A binder for this site has to satisfy two kinds of chemistry at once. The surface presents greasy side chains, several of them aromatic, which reward close packing away from water. Set among them are acidic and basic groups, which lose their contact with water when covered and need a suitable partner in return.

The target is a transcriptional regulator from Anoxybacillus, and the chain shown may be only one domain of it. The binder is a nanobody, a single antibody domain that usually makes contact through three loops, CDR1 to CDR3. Every structure and every outcome below is computed: a structure prediction model's interface score, not a laboratory assay, decided whether a mutation counted as better or worse. Whether any of these designs really binds is unknown.

Target sequence: MKFASKSEEIKFYVLEFLADGQEHSREEIKEYVMKRASHSDFTEGTFAGSLYDLAQRKKIESVRRGVYRINDIRNQDAHHKDYDPQKETLHDKCVAILNNTIKELRQTANEIDILDVSQEDLRLITQIKEVISSLQRHIQSFEK

Starting binder sequence: EVQLVESGGGLVQAGGSLRLSCVASGIDFNIFLMAWYRQPPGNERDWVATIGIFRIRYADSVKGRFTVSRDNAKNTLYLQMNSLEPEDTATYYCWDIPRNIWGQGTLVTVSS

Co-folded model of the target and the binder:
């Protein structure tokens, strides 16, 4: 299997290591990735950027300085206060739906163009990009 | 769009075996990084095993008893569970880690 970039390869092995759901230090993660990546010569900057990107995308979380855990296992056990968590605002719900819709549209458009792109597919990709742009403007309006 | 459906759970006596299946459906499915987790009654989900491109990892509590395998032609991940113990009683979930998609789970009950 080949990865599209060193960063994508690093992210794969970070997720593989953290899949046990336990807390791991940055150094443990780096050592795991170094032993498995096709190129052990990735820079510290590339590794740090890969961790940052995973954290920004909420795939992993920094539990404390230099310690990480895979995200989303804990969210299913999140408490719930009868009163406050169900008061997640309509705004928050709408923004989450729109962001997820944008994500799915981008993924779909990227998959369409792999090997055989028809004229109909090109029109659809263009329309999807226009819809994404519109949704992003609406999300920005919601977050003012 | 990608869905994971676990099956194969049930009631089994201690010492017995079960084989769980996790069938993936959806467009452009590829199974590169998957995990099995289990949730004992009243507890949090516990890691069981991870299957990546080149490596399978097991929790210490299941090493030697559980085997993960994959059938790419059927888009199916398997968990063969042997020498089952009452402590293995849990709802078992498969997880597509990069897509962050969980199945609904299949209940395994091991009687003493």
């Amino acid at each position: 299997m080949k990865f599209a970039s060193k960063s994508e390869e690093i992210k794969f092995y970070v997720l593989e290591f953290l899949a046990d759901g336990q807390e791991h230090s940055r150094e443990e993660i780096k050592e795991y990735v170094m032993k498995r990546a096709s190129h052990s010569d990735f820079t510290e900057g590339t590794f740090a950027g890969s961790l940052y990107d995973l954290a920004q995308r909420k795939k992993i979380e920094s539990v404390r300085r230099g310690v990480y855990r895979i995200n989303d296992i804990r969210n299913q056990d999140a408490h719930h206060k009868d009163y406050d968590p169900q008061k997640e605002t309509l705004h928050d719900k709408c923004v989450a739906i729109l962001n997820n819709t944008i994500k799915e549209l981008r993924q779909t458009a990227n998959e369409i163009d792999i090997l055989d792109v028809s004229q109909e597919d090109l029109r659809l990709i263009t329309q999807i990009k226009e819809v994404i742009s519109s949704l992003q403007r609406h999300i920005q309006s919601f977050e003012k | 769009e990608v869905q994971l459906v676990e099956s194969g759970g049930g009631l089994v006596q201690a010492g017995g075996s079960l084989r769980l299946s996790c069938v993936a459906s959806g467009i452009d499915f590829n199974i590169f990084l998957m995990a099995w987790y289990r949730q004992p009654p009243g507890n949090e989900r516990d890691w069981v095993a991870t299957i990546g491109i080149f490596r399978i990892r097991y929790a210490d509590s299941v090493k030697g008893r559980f085997t993960v395998s994959r059938d790419n032609a059927k888009n199916t991940l398997y968990l063969q569970m042997n020498s089952l113990e009452p402590e293995d009683t849990a709802t078992y979930y498969c997880w597509d880690i990069p897509r962050n998609i969980w199945g609904q789970g299949t209940l395994v009950t091991v009687s003493s």

Residues are numbered sequentially along each chain, not by an antibody scheme. On the target, the greasy part of the site includes F12, L15 and F17, with E16 and D20 close by on helices, R36 on another helix, and K59 and D72 in loops. The starting binder had no dependable predicted pose, so its contacts could not be read. It served as the first reference.

**Round 1: L33Y**

L33 sits in the binder's CDR1. With no reliable pose for the reference, its partners were unknown. The mutation replaced a medium-sized greasy side chain with a larger aromatic one carrying a hydroxyl.

Within the binder, the L33Y change was predicted to decrease its affinity for the target, and the reference stayed as it was. The new pose was no more trustworthy, so contacts cannot explain the result. Tyrosine's extra bulk or polarity may have suited the position poorly.

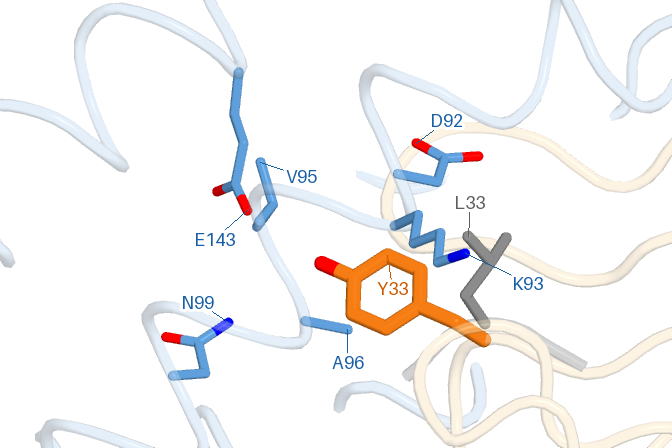
Close-up of L33Y, with the old side chain in gray, the new one in orange and target residues, including D92, K93, V95 and A96, in blue. Throughout, dashed lines are the polar contacts of just the one model drawn; the text counts only contacts that most of the models share.

**Round 2: T50P**

T50 lies in CDR2, and its contacts in the reference were likewise unreadable. The mutation exchanged a small polar residue for proline, whose ring restricts the backbone.

As a variant of the reference, T50P was a weaker binder of the target by prediction, and it was not carried forward. No dependable pose emerged. Proline's rigidity may have disturbed the loop, but that is only an inference.

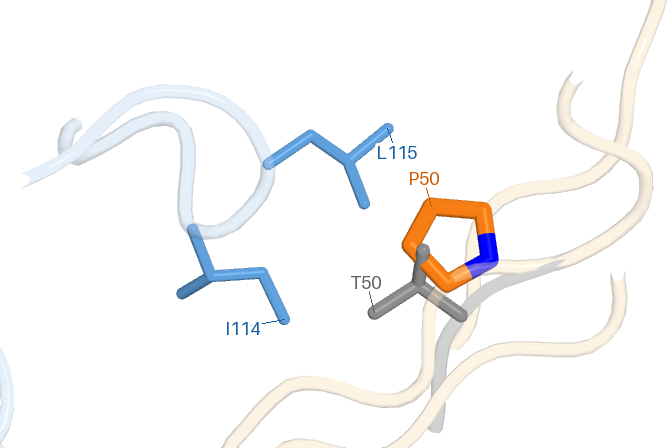
Close-up of T50P, with target residues I114 and L115 drawn.

**Round 3: W95H**

W95 opens CDR3. Its role in the reference could not be seen. Histidine is smaller than tryptophan and more polar, though still aromatic.

Logged against the reference, W95H came out worse in the prediction, so W95 was kept. Again there was no pose to trust. A plausible reason is the loss of a broad greasy surface.

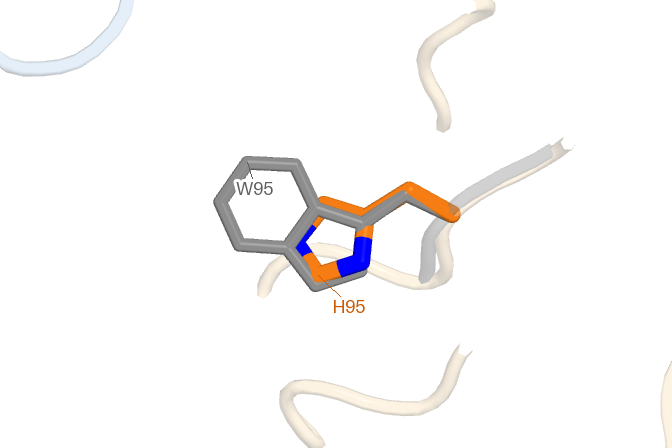
Close-up of W95H, with no target residue close enough to be drawn.

**Round 4: L33A**

This mutation returned to L33 in CDR1, its contacts still unknown, and cut the side chain down to a single methyl group.

Introducing L33A was predicted to lower binding to the target, and the starting binder remained the reference. The model still offered no reliable pose. Alanine stays greasy but fills far less space, so lost bulk is a reasonable guess.

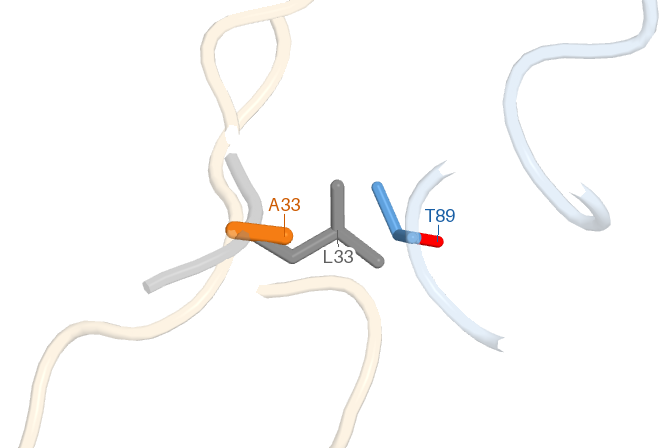
Close-up of L33A, with target residue T89 drawn.

**Round 5: P98R**

P98 is in CDR3, and what it touched in the reference was unknown. Arginine put a long, positively charged side chain where a compact, uncharged ring had been.

For P98R against the target, the prediction was favorable, and the variant became the new reference. Now contacts could be read: R98 lay against the target's F12, and its backbone hydrogen-bonded to K59. Arginine's length may have helped it reach the aromatic ring.

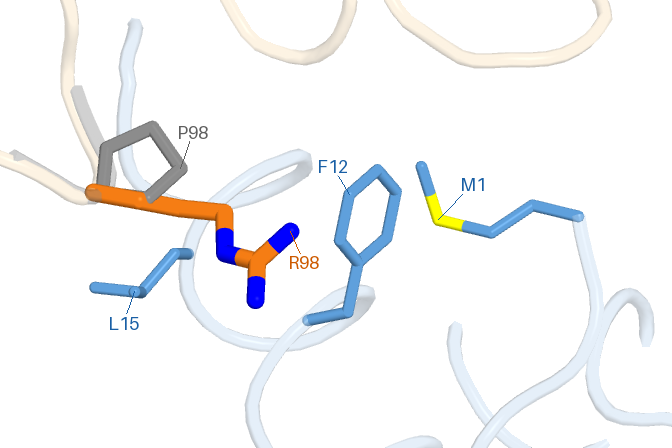
Close-up of P98R, with target residues M1, F12 and L15 drawn.

**Round 6: I53L**

I53, in CDR2, rested against the target's M1, F3 and F12, while its backbone hydrogen-bonded to E16. Leucine has the same number of carbons, branched one position further out.

In the binder, I53L was expected to raise affinity for the target, and it was adopted into the reference alongside P98R. L53 kept all three greasy neighbors but no longer showed the backbone bond to E16. The contact list therefore does not explain the gain; a better fit of leucine's shape is possible.

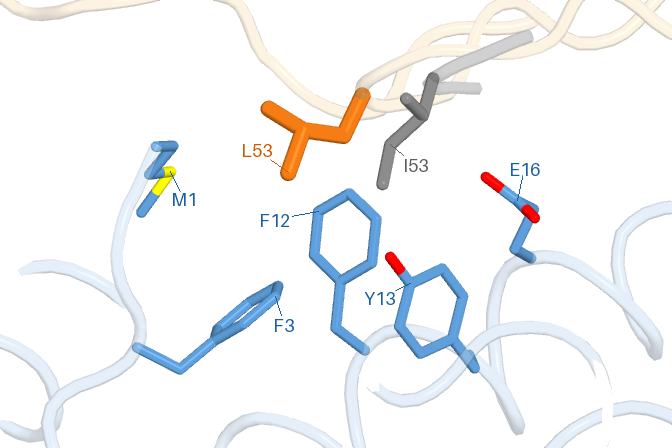
Close-up of I53L, with target residues M1, F3, F12, Y13 and E16 drawn.

**Round 7: N30D**

N30 belongs to CDR1 and had no lasting contact with the target. The mutation kept the size nearly constant but added a negative charge.

Within the binder, the N30D change was predicted to leave affinity for the target about the same, so the reference did not move. D30 made no lasting contact either. A residue this detached from the interface would be expected to have little influence.

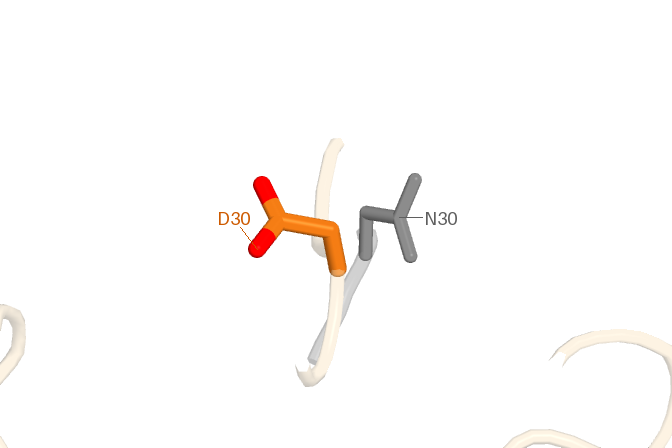
Close-up of N30D, with no target residue close enough to be drawn.

**Round 8: T50I**

T50, in CDR2, sat against the target's A19. Isoleucine offered a larger, wholly greasy side chain at the same spot.

As a variant of the reference, T50I was predicted to be about as effective a binder of the target, and it was not carried forward. I50 touched D20 as well as A19. Elsewhere, however, the binder's R55 lost its contact with R36, and I97 lost its backbone hydrogen bond to K59. The local gain may have been offset by these losses.

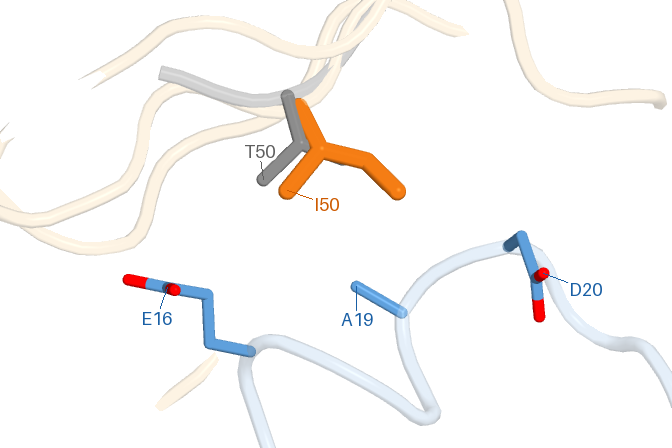
Close-up of T50I, with target residues E16, A19 and D20 drawn.

**Round 9: R98L**

In the current reference, R98 of CDR3 formed a salt bridge with the target's E8 and lay against F12. Leucine could keep greasy contact but carried no charge.

Logged against the reference, R98L came out worse in the prediction, and R98 stayed. L98 still covered F12, but the salt bridge was gone. The loss of positive charge beside an acidic residue is the likeliest reason.

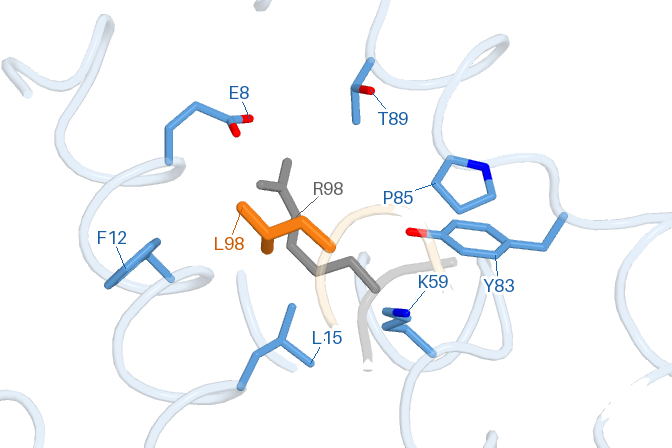
Close-up of R98L, with target residues including E8, F12, L15 and K59 drawn.

**Round 10: F54Y**

F54, in CDR2, made only slight contact with the target's M1 and Y13. Tyrosine added a single hydroxyl to the same ring.

Introducing F54Y was predicted to lower binding to the target by a large margin, and the reference was unchanged. The variant lost its dependable pose, leaving no new contacts to compare. The old ones were too slight to explain so large a drop, though the added size or polarity may have been poorly tolerated.

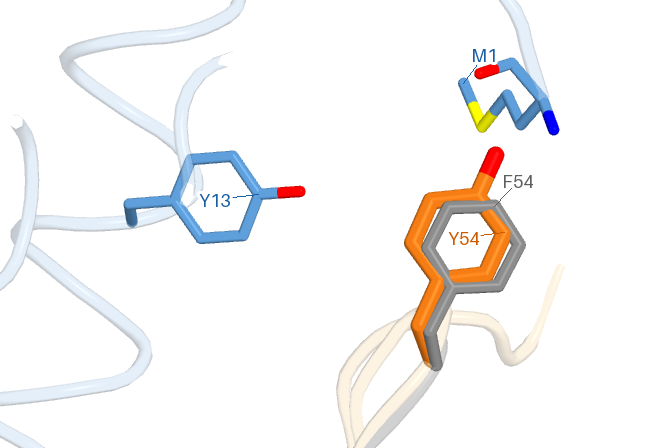
Close-up of F54Y, with target residues M1 and Y13 drawn.

**Round 11: R57L**

R57, also in CDR2, did several jobs. Its side chain hydrogen-bonded to the backbone of the target's E16 and F17, formed a salt bridge with D20 and lay against Y32. Leucine could offer only greasy contact.

For R57L against the target, the prediction was strongly unfavorable, and R57 was retained. No reliable pose remained. Leucine can neither pair with D20's charge nor replace the side-chain hydrogen bonds, which probably accounts for much of the fall.

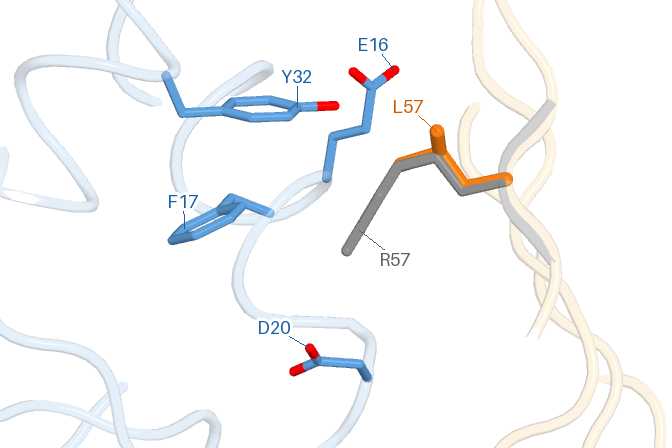
Close-up of R57L, with target residues E16, F17, D20 and Y32 drawn.

**Round 12: F32L**

F32, in CDR1, rested on the target's M1. Leucine kept the greasy character but gave up the aromatic ring.

In the binder, F32L was expected to lower affinity for the target, so the reference held. L32 touched both M1 and F12, seemingly a local gain. Yet two hydrogen bonds disappeared elsewhere: I97's backbone to K59, and N100 to D72. Those losses may have outweighed it.

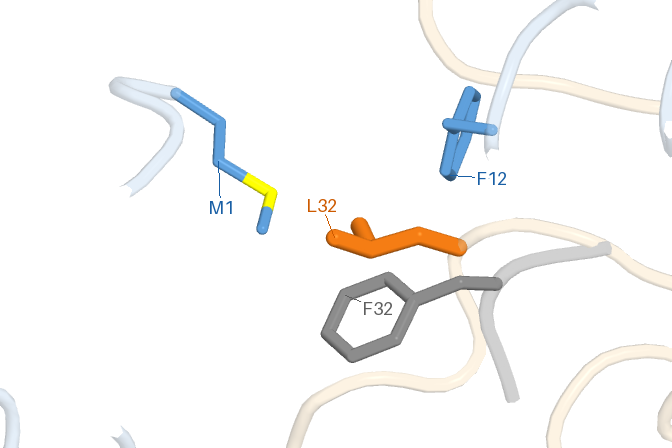
Close-up of F32L, with target residues M1 and F12 drawn.

**Round 13: R99L**

R99, in CDR3, had no lasting contact with the target. The mutation replaced its charged side chain with a greasy one.

Within the binder, the R99L change was predicted to decrease affinity for the target sharply, and it was dropped. L99 only grazed K59 and Y83, while I97's backbone bond to K59 was lost. That one bond seems too little to explain the size of the effect, so the cause remains open.

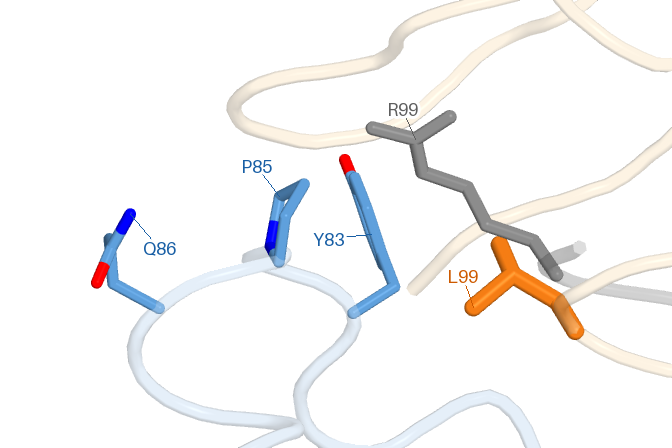
Close-up of R99L, with target residues Y83, P85 and Q86 drawn.

**Round 14: L33V**

With a readable pose, L33 of CDR1 could be seen against the target's F12, L15 and E16. Valine is greasy too, but one carbon shorter.

As a variant of the reference, L33V was predicted to be a much weaker binder of the target, and L33 stayed. The dependable pose vanished. Valine probably fills the space between these neighbors less well, although so small a change makes the size of the drop surprising.

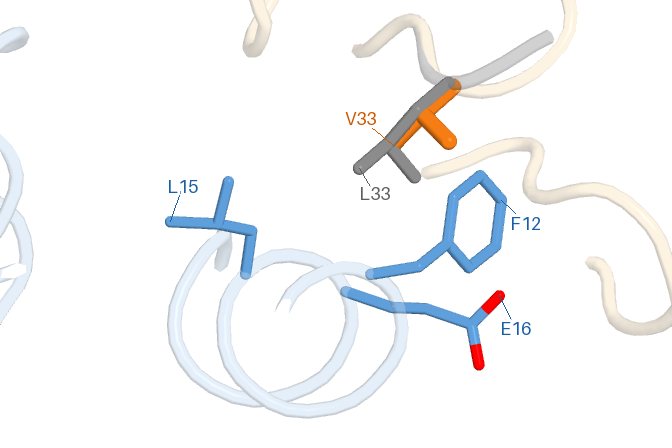
Close-up of L33V, with target residues F12, L15 and E16 drawn.

**Round 15: F54D**

F54 of CDR2 still made only slight contact with M1 and Y13. Aspartate replaced its large aromatic ring with a short, negatively charged side chain.

Logged against the reference, F54D came out better in the prediction and was carried forward. D54 had no lasting contact with the target, so no new bond explains the gain. A compact, charged residue may simply suit a position at the edge, where a bulky ring had little to hold.

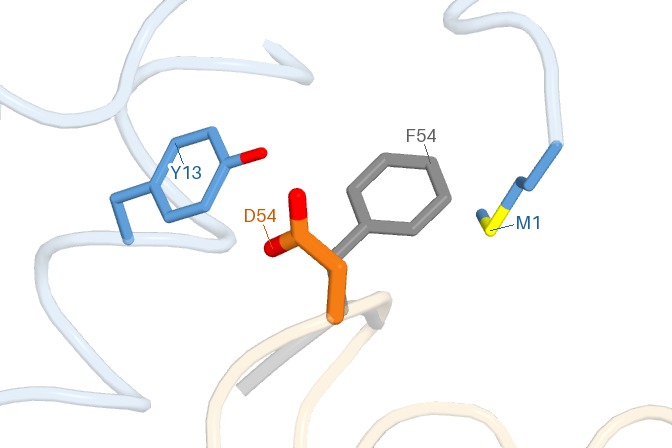
Close-up of F54D, with target residues M1 and Y13 drawn.

**The overall best**

The best design was the last reference, which combined P98R, I53L and F54D. It was predicted to be far better than the starting binder, and its modelled interface was confident.

Final binder sequence: EVQLVESGGGLVQAGGSLRLSCVASGIDFNIFLMAWYRQPPGNERDWVATIGLDRIRYADSVKGRFTVSRDNAKNTLYLQMNSLEPEDTATYYCWDIRRNIWGQGTLVTVSS

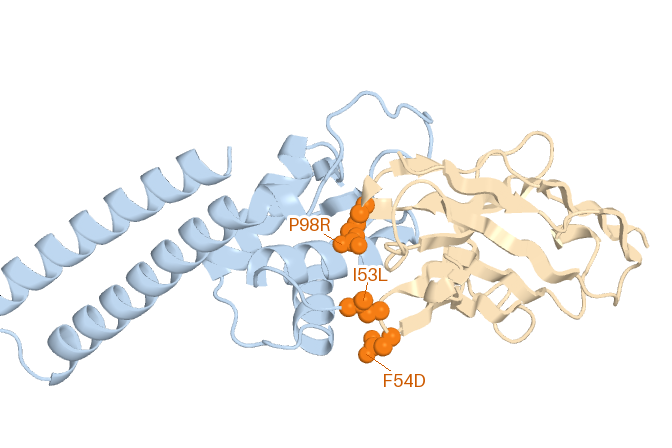
The whole final complex, with the target in pale blue, the binder in pale orange and the side chains that differ from the start as orange spheres.

**What this target wants from a binder**

The predictions favor a greasy core flanked by well-placed charge. At the core, L33 met F12, L15 and E16, and larger, smaller and slightly shorter replacements all fared worse, so leucine is the side chain to keep. L53 covered M1, F3 and F12 and was preferred to isoleucine. F32 lay on M1 and F12, where leucine was a poorer substitute. W95 rested on I70 and I73, and histidine did not match it.

Among the charged positions, R57 appears the most demanding: it needs a side chain that can pair with D20 and hydrogen-bond to the backbone of E16 and F17. Position 98 favored arginine over both proline and leucine. Its salt bridge with E8 was absent from the final contacts, however, so contact with F12 may also matter. R99 is best left alone, though its contacts do not say why.

T50, against A19, tolerated isoleucine without benefit, while proline was unfavorable. At position 54, the predictions favored compact aspartate over phenylalanine and strongly disfavored tyrosine. Supporting contacts included N100 with D72 and the side chains of Y37 and W102 with the target's backbone, but the last two were never varied.

The things to avoid are trimming the leucine at 33, removing the charge at 57 or 98, and adding bulk at 54. A greasy contact gained in one place can also come with hydrogen bonds lost in another, so the whole interface deserves a look after each mutation.